Reshaping a nanobody's interface with a PilZ domain protein

The surface this nanobody covers is a patchwork of loops, helices and strands, with aromatic and other hydrophobic side chains mixed among charged ones. It belongs to the target, a PilZ domain-containing protein from Gammaproteobacteria.

Target sequence: MNASAPSPRQGILLLKIKDVNSLYISYMPFLKNGGLFAPTAQRYNLGDEVALLVTLIDESERLSVAGKVVWITPVGAQGNRTAGVGIQFNESSESEAARQRIEGLLAGSLTSERPTQTM

Starting nanobody: QVQLVESGGGLVQPGGSLRLSCAASGFTLSTYTTGWFRQDPGKEREFVAALARHFDMTAYADSVKGRFTISRDNAKNTLYLQMNNPKPEDTAVYYCARGRLFGSLDTVSGYDYWGQGTQVTVSS

Predicted structure:
């Protein structure tokens, strides 16, 4: 939704997560209601409301969840950090479903062999 | 085998500084949430600081904010706790820990591997 309201500038943020390692890196389970880090060069302010449209791993899994910006890594951040925003999910049935789907994918894949971490 | 080995503890004077190290083996430190906890005799372990694997997000217990800094050296696979301006109340055994897949940053139950601990004593 791109209403005439002054903020947020981007109401919708598309996020494609192509594999379980990328999902692991992006998922923020420690945020209330859960969250995702979305790489982007678009500018945001803390507190901006965002609708995430997420395409997971096999493209048949899609999530739609609303949240707010709680973390920003700006373009050019030190340490070769990816520019982007951390989105905390709103409290909702959509957020609980997204968390359960993400955690199910991660638990099913990461509890199997992760060769670089368990050698 | 997953191991966490703390070092760098000892006696420090109030207002001084001390840096704790936690050498990790058997896993890559940067791909896990990690943290420091501390424990006084007869008390439960208390959260001190954590470093989330996501983009170096940090969290600190209120009692140490502005004084302690958590950091990581990926080349050495080592977690650090820089303790500036320590107080007698900071005297404790300090533990480093590795976070569970979905664990909270600031609870003991959020972590599944622990080091043996290193004693820090701040003279009164």

All structures and binding outcomes here are computed, not measured. Numbering runs sequentially along each chain and follows no antibody scheme. Each step makes a swap in the parent sequence, meaning the best design so far.

At the start, the nanobody's CDR2 loop lies across target Y24, I25, F30, F37 and W71. CDR3 reaches target P29, F30, L106 and L110, while CDR1 meets target Y24 and R114.

The opening step is A52K, at a CDR2 alanine that rests against target F30. Would the nanobody be expected to bind better or worse?

Result: Far worse, apparently. The variant has no reliable placement on the target. A long, charged lysine probably fits poorly where a methyl group meets an aromatic ring.

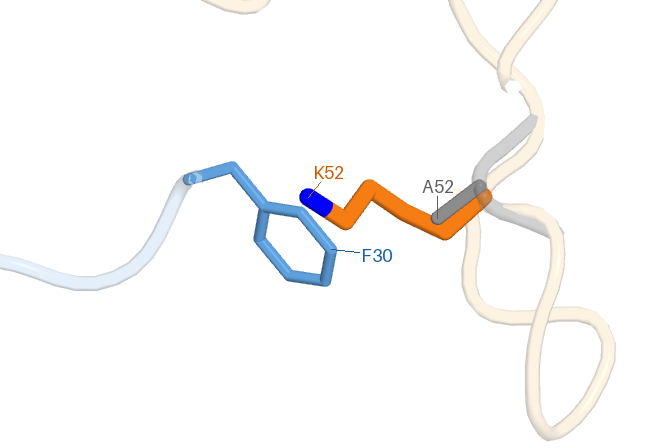
A52K laid onto the parent's pose near target F30, with the old side chain gray, the new one orange and target residues blue. Dashes in these pictures mark polar contacts in a single prediction; only those that persist from model to model count as bonds in the text.

In CDR2, D56 forms a salt bridge with target R81. Is D56E predicted to be affinity-enhancing, affinity-reducing or neutral?

Result: Strongly affinity-reducing in the model, which finds no convincing pose. Glutamate keeps the charge but adds a carbon, so the carboxylate's exact position may matter.

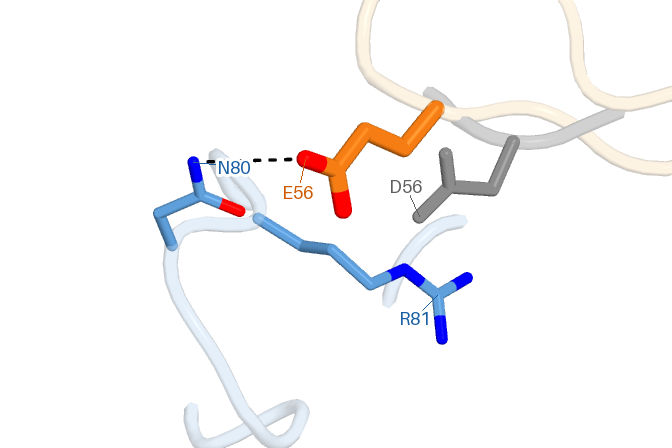
D56E beside target N80 and R81.

R53G removes a CDR2 side chain that lies against target Y24, hydrogen-bonds to it, and also bonds to the backbone of Y24 and Y27. Is this a gain or a loss for predicted binding?

Result: Seemingly a large loss, with no dependable pose. Glycine offers nothing in place of those contacts and may also loosen the loop.

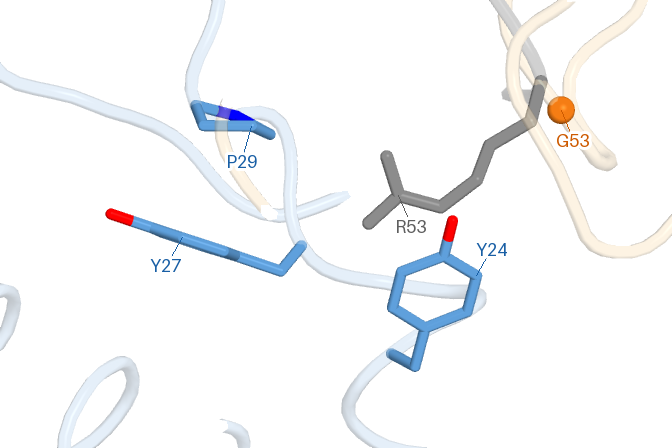
R53G with target Y24, Y27 and P29.

R53M trades the same arginine, with its bonds to target Y24 and Y27, for an uncharged chain. Does it reduce predicted affinity?

Result: No, predicted affinity rises, and M53 enters the parent sequence. The methionine settles against target P29 and F30. Nearby, nanobody H54 leaves target I25 and pairs backbones with M119, while nanobody F55 gains contact with target W71 and M119. A flexible, nonpolar chain plausibly suits the proline and phenylalanine rings, though the shifted neighbors may contribute too.

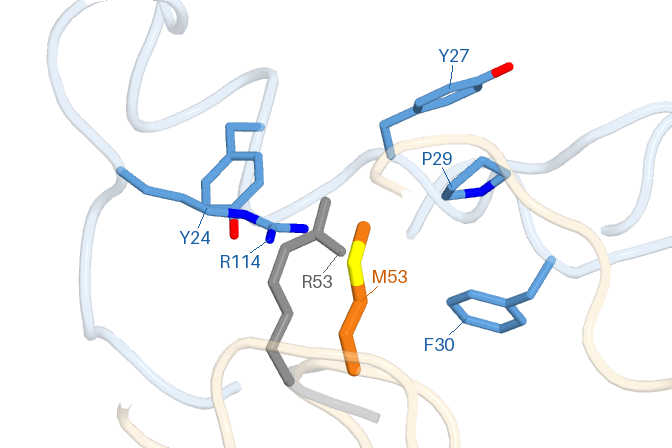
R53M among target Y24, Y27, P29, F30 and R114.

Over in CDR1, Y32 leans on target R114. Does Y32S leave modelled binding better or worse than the parent's?

Result: Worse, by prediction. Serine makes no lasting target contact, probably because it is too short. CDR2 also shifts, picking up contacts with target Y24 and I25 but dropping the new ones with W71 and M119.

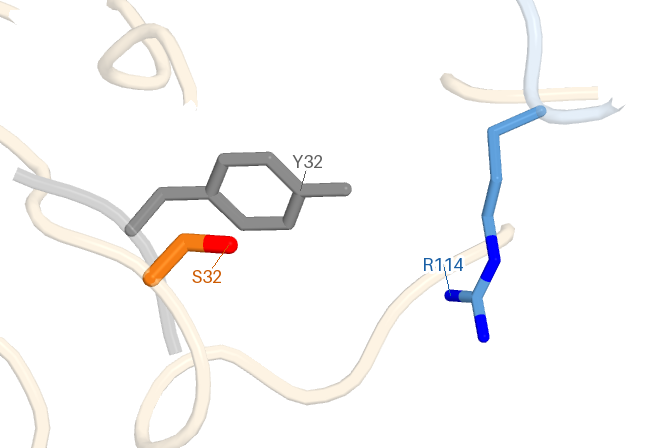
Y32S next to target R114.

G103, in CDR3, only grazes target F30. If we make G103Y, do we expect to lose affinity?

Result: Yes, computed affinity falls sharply, and the pose becomes uncertain. The loop may lack room for a ring, or need a backbone shape that glycine adopts easily.

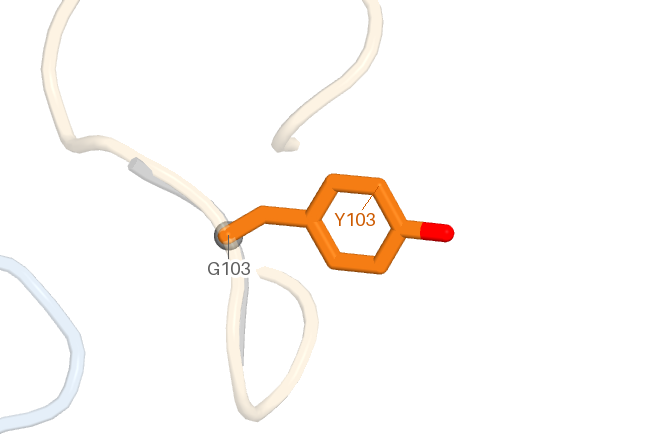
G103Y, with no target residue close enough to draw.

F55H puts a smaller, more polar ring in CDR2, where phenylalanine touches target M28, F30, F37, W71 and M119. Would predicted binding be better or worse?

Result: Better in the model, so H55 joins M53 in the parent sequence. Histidine sits against target I25 and F37 and hydrogen-bonds to the I25 backbone, while its own backbone bonds to target W71, R81 and Q117. Nanobody H54 leaves target M119, returns to I25 and bonds to the backbone of Y24 and I25. This polar network likely outweighs the lost hydrophobic contact.

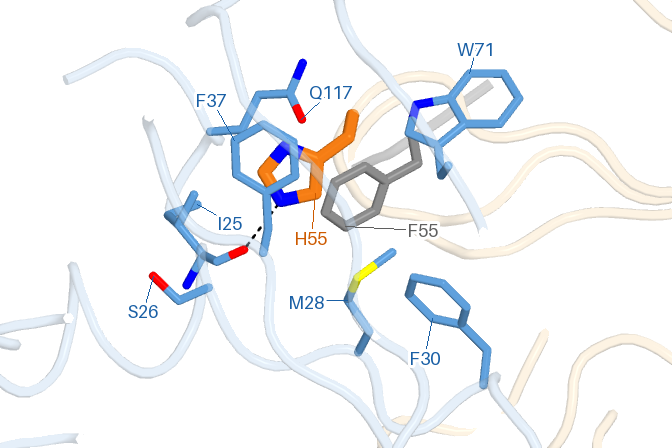
F55H amid target I25, M28, F30, F37, W71 and Q117.

Y32N replaces the CDR1 ring lying against target R114 with a small amide. How should we categorise its predicted effect on affinity: enhancing, reducing or neutral?

Result: Affinity-reducing, as computed. Asparagine does hydrogen-bond to R114, but nanobody R98 now sits near that same positive charge. Hydrogen bonds to target Y27 and Q117 disappear, as does nanobody L101's contact with target L110. The new bond seems a poor substitute for the ring.

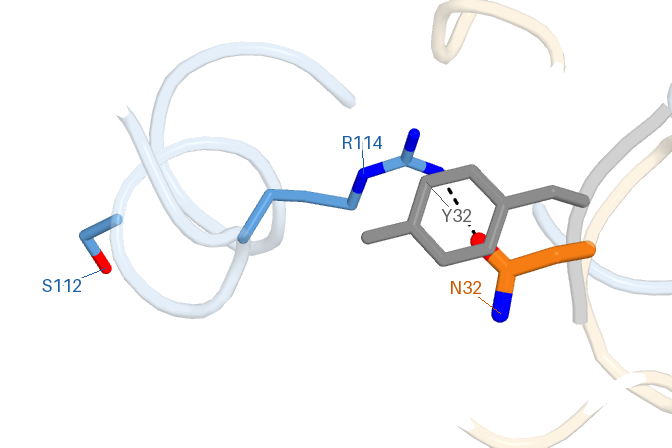
Y32N with target S112 and R114.

In CDR2, H54 now bonds to the target backbone at Y24, I25 and Y27, and nestles against Y24, I25 and F30. Does H54L look like a gain or a loss for modelled binding?

Result: Seemingly a heavy loss. Leucine retains only the contact with I25. Its side chain cannot form hydrogen bonds, which probably explains the drop.

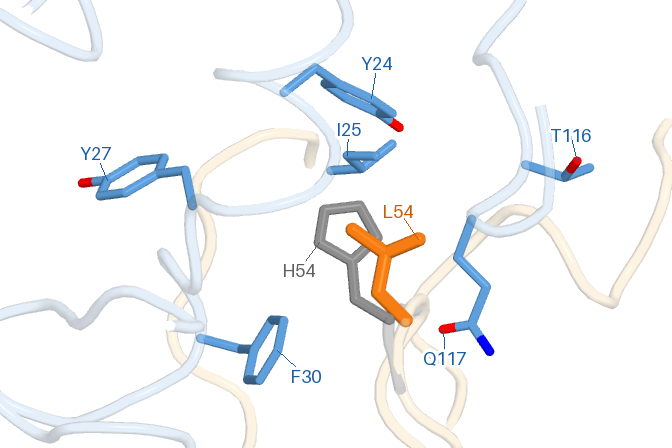
H54L near target Y24, I25, Y27 and F30.

G103Y comes up again in the current parent sequence, where the glycine brushes target P29 and F30. Does it reduce predicted affinity here?

Result: Yes, the predicted drop is large. Tyrosine adds no real contact. Meanwhile, nanobody Y32 loses target R114, M53 loses target F30, and H54 loses its bond to target I25. The added bulk appears to disturb the wider interface.

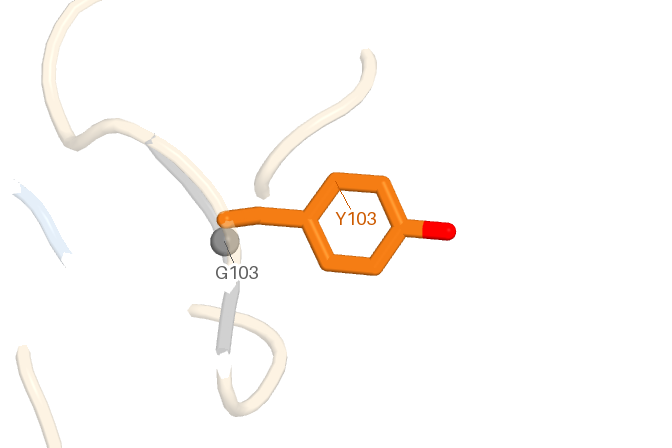
G103Y in the updated parent, with no target residue within drawing distance.

M53V shortens and branches the CDR2 side chain that covers target P29 and F30. Is modelled binding better or worse than the parent's?

Result: Much worse in the prediction, with no trustworthy pose. Hydrophobicity alone seems insufficient. Both methionine and arginine fare better than the short residues that replace them, which suggests that reach matters.

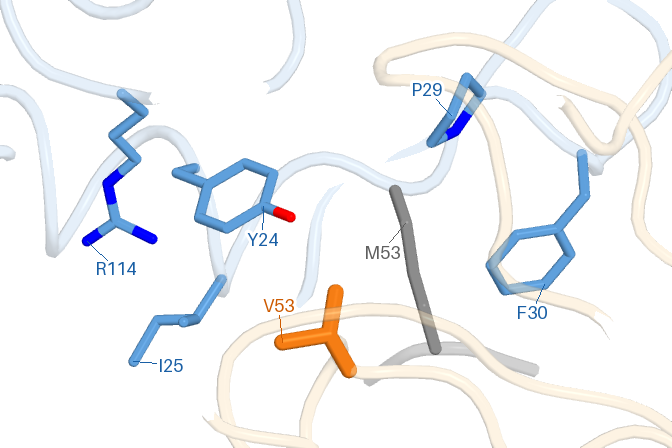
M53V among target Y24, I25, P29, F30 and R114.

Y32V swaps the CDR1 tyrosine resting on target R114 for a compact nonpolar residue. Do we lose affinity in the model?

Result: Yes, predicted affinity falls steeply. Valine scarcely reaches R114, nanobody M53 comes off target F30, and H54 loses its bonds to target Y24 and I25. Taken with serine and asparagine, this suggests that the arginine favors a broad aromatic face.

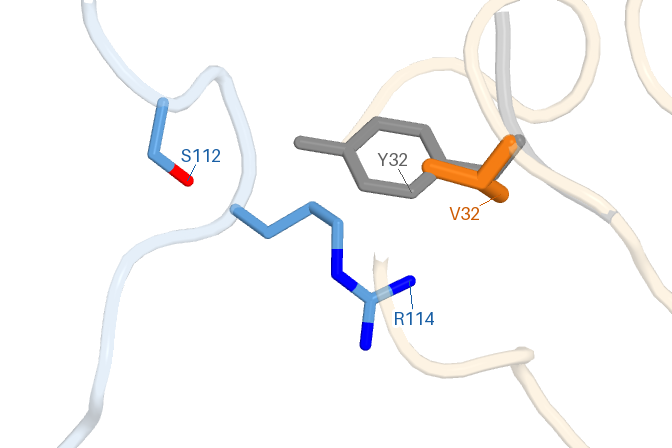
Y32V beside target S112 and R114.

G103L places leucine at the CDR3 glycine that skims target P29 and F30. Should we expect better or worse binding?

Result: Far worse, apparently, and no clear pose emerges. As with tyrosine, crowding or backbone strain is a plausible cause.

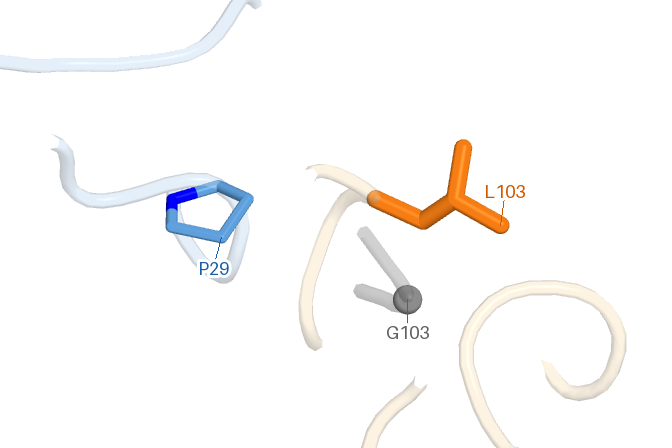
G103L near target P29.

D56E returns, now with M53 and H55 alongside it in CDR2. The aspartate both rests against target R81 and forms a salt bridge with it. Is the swap predicted to enhance affinity, reduce it or leave it alone?

Result: Affinity-reducing, the model says. Glutamate still touches R81 but loses the salt bridge, and nanobody H54 loses its bond to target Y27. The longer chain probably carries the charge out of position.

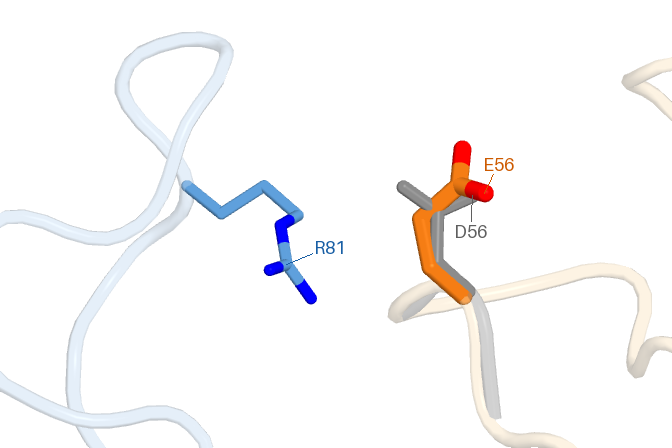
D56E with target R81.

S104T adds a methyl group to a CDR3 serine in faint contact with target F30. Is that a gain or a loss for predicted binding?

Result: Seemingly a gain, and T104 is kept. Threonine only brushes target P29, F30, L31 and K32, so the contacts do not explain the improvement.

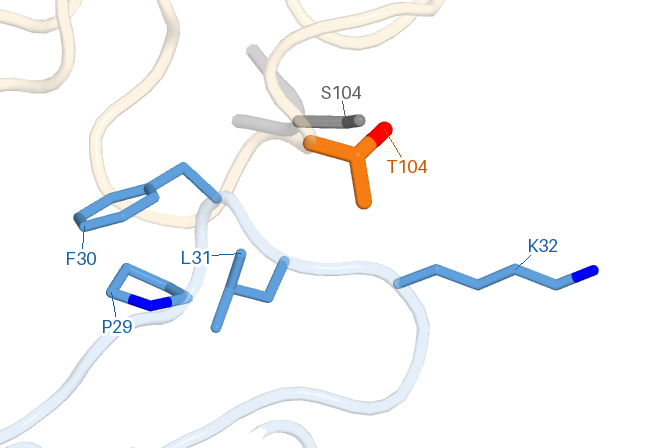
S104T alongside target P29, F30, L31 and K32.

The best design carries R53M, F55H and S104T. Its modelled interface is confident, and it is predicted to bind far better than the starting nanobody.

Final sequence: QVQLVESGGGLVQPGGSLRLSCAASGFTLSTYTTGWFRQDPGKEREFVAALAMHHDMTAYADSVKGRFTISRDNAKNTLYLQMNNPKPEDTAVYYCARGRLFGTLDTVSGYDYWGQGTQVTVSS

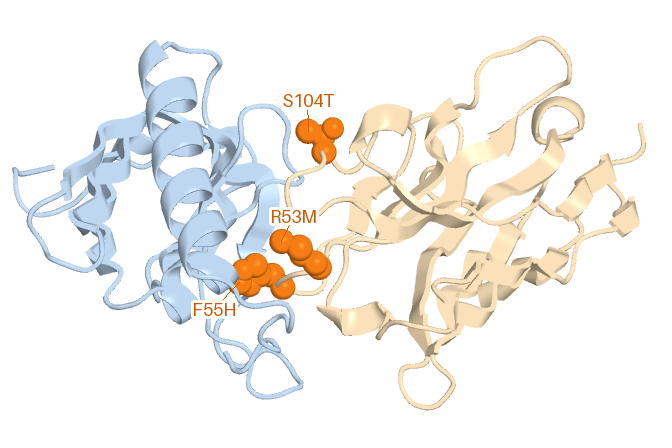
The final complex, with the target pale blue, the nanobody pale orange and the changed side chains as orange spheres.

What does this target want from a binder? The predictions favor nonpolar cover for its loop around P29 and F30, supplied by a small A52 and a long, flexible M53, together with M57, F102 and L105, which no step varies. They favor histidines at binder positions 54 and 55 to hydrogen-bond with the target backbone around I25. Target R81 pairs best with the short acid D56, and target R114 with the aromatic Y32. Threonine is preferred to serine at binder position 104, for unclear reasons.

On the binder side, the predictions argue against lysine at 52, short side chains at 53, leucine at 54, glutamate at 56, smaller non-aromatic residues at 32 and bulk in place of G103.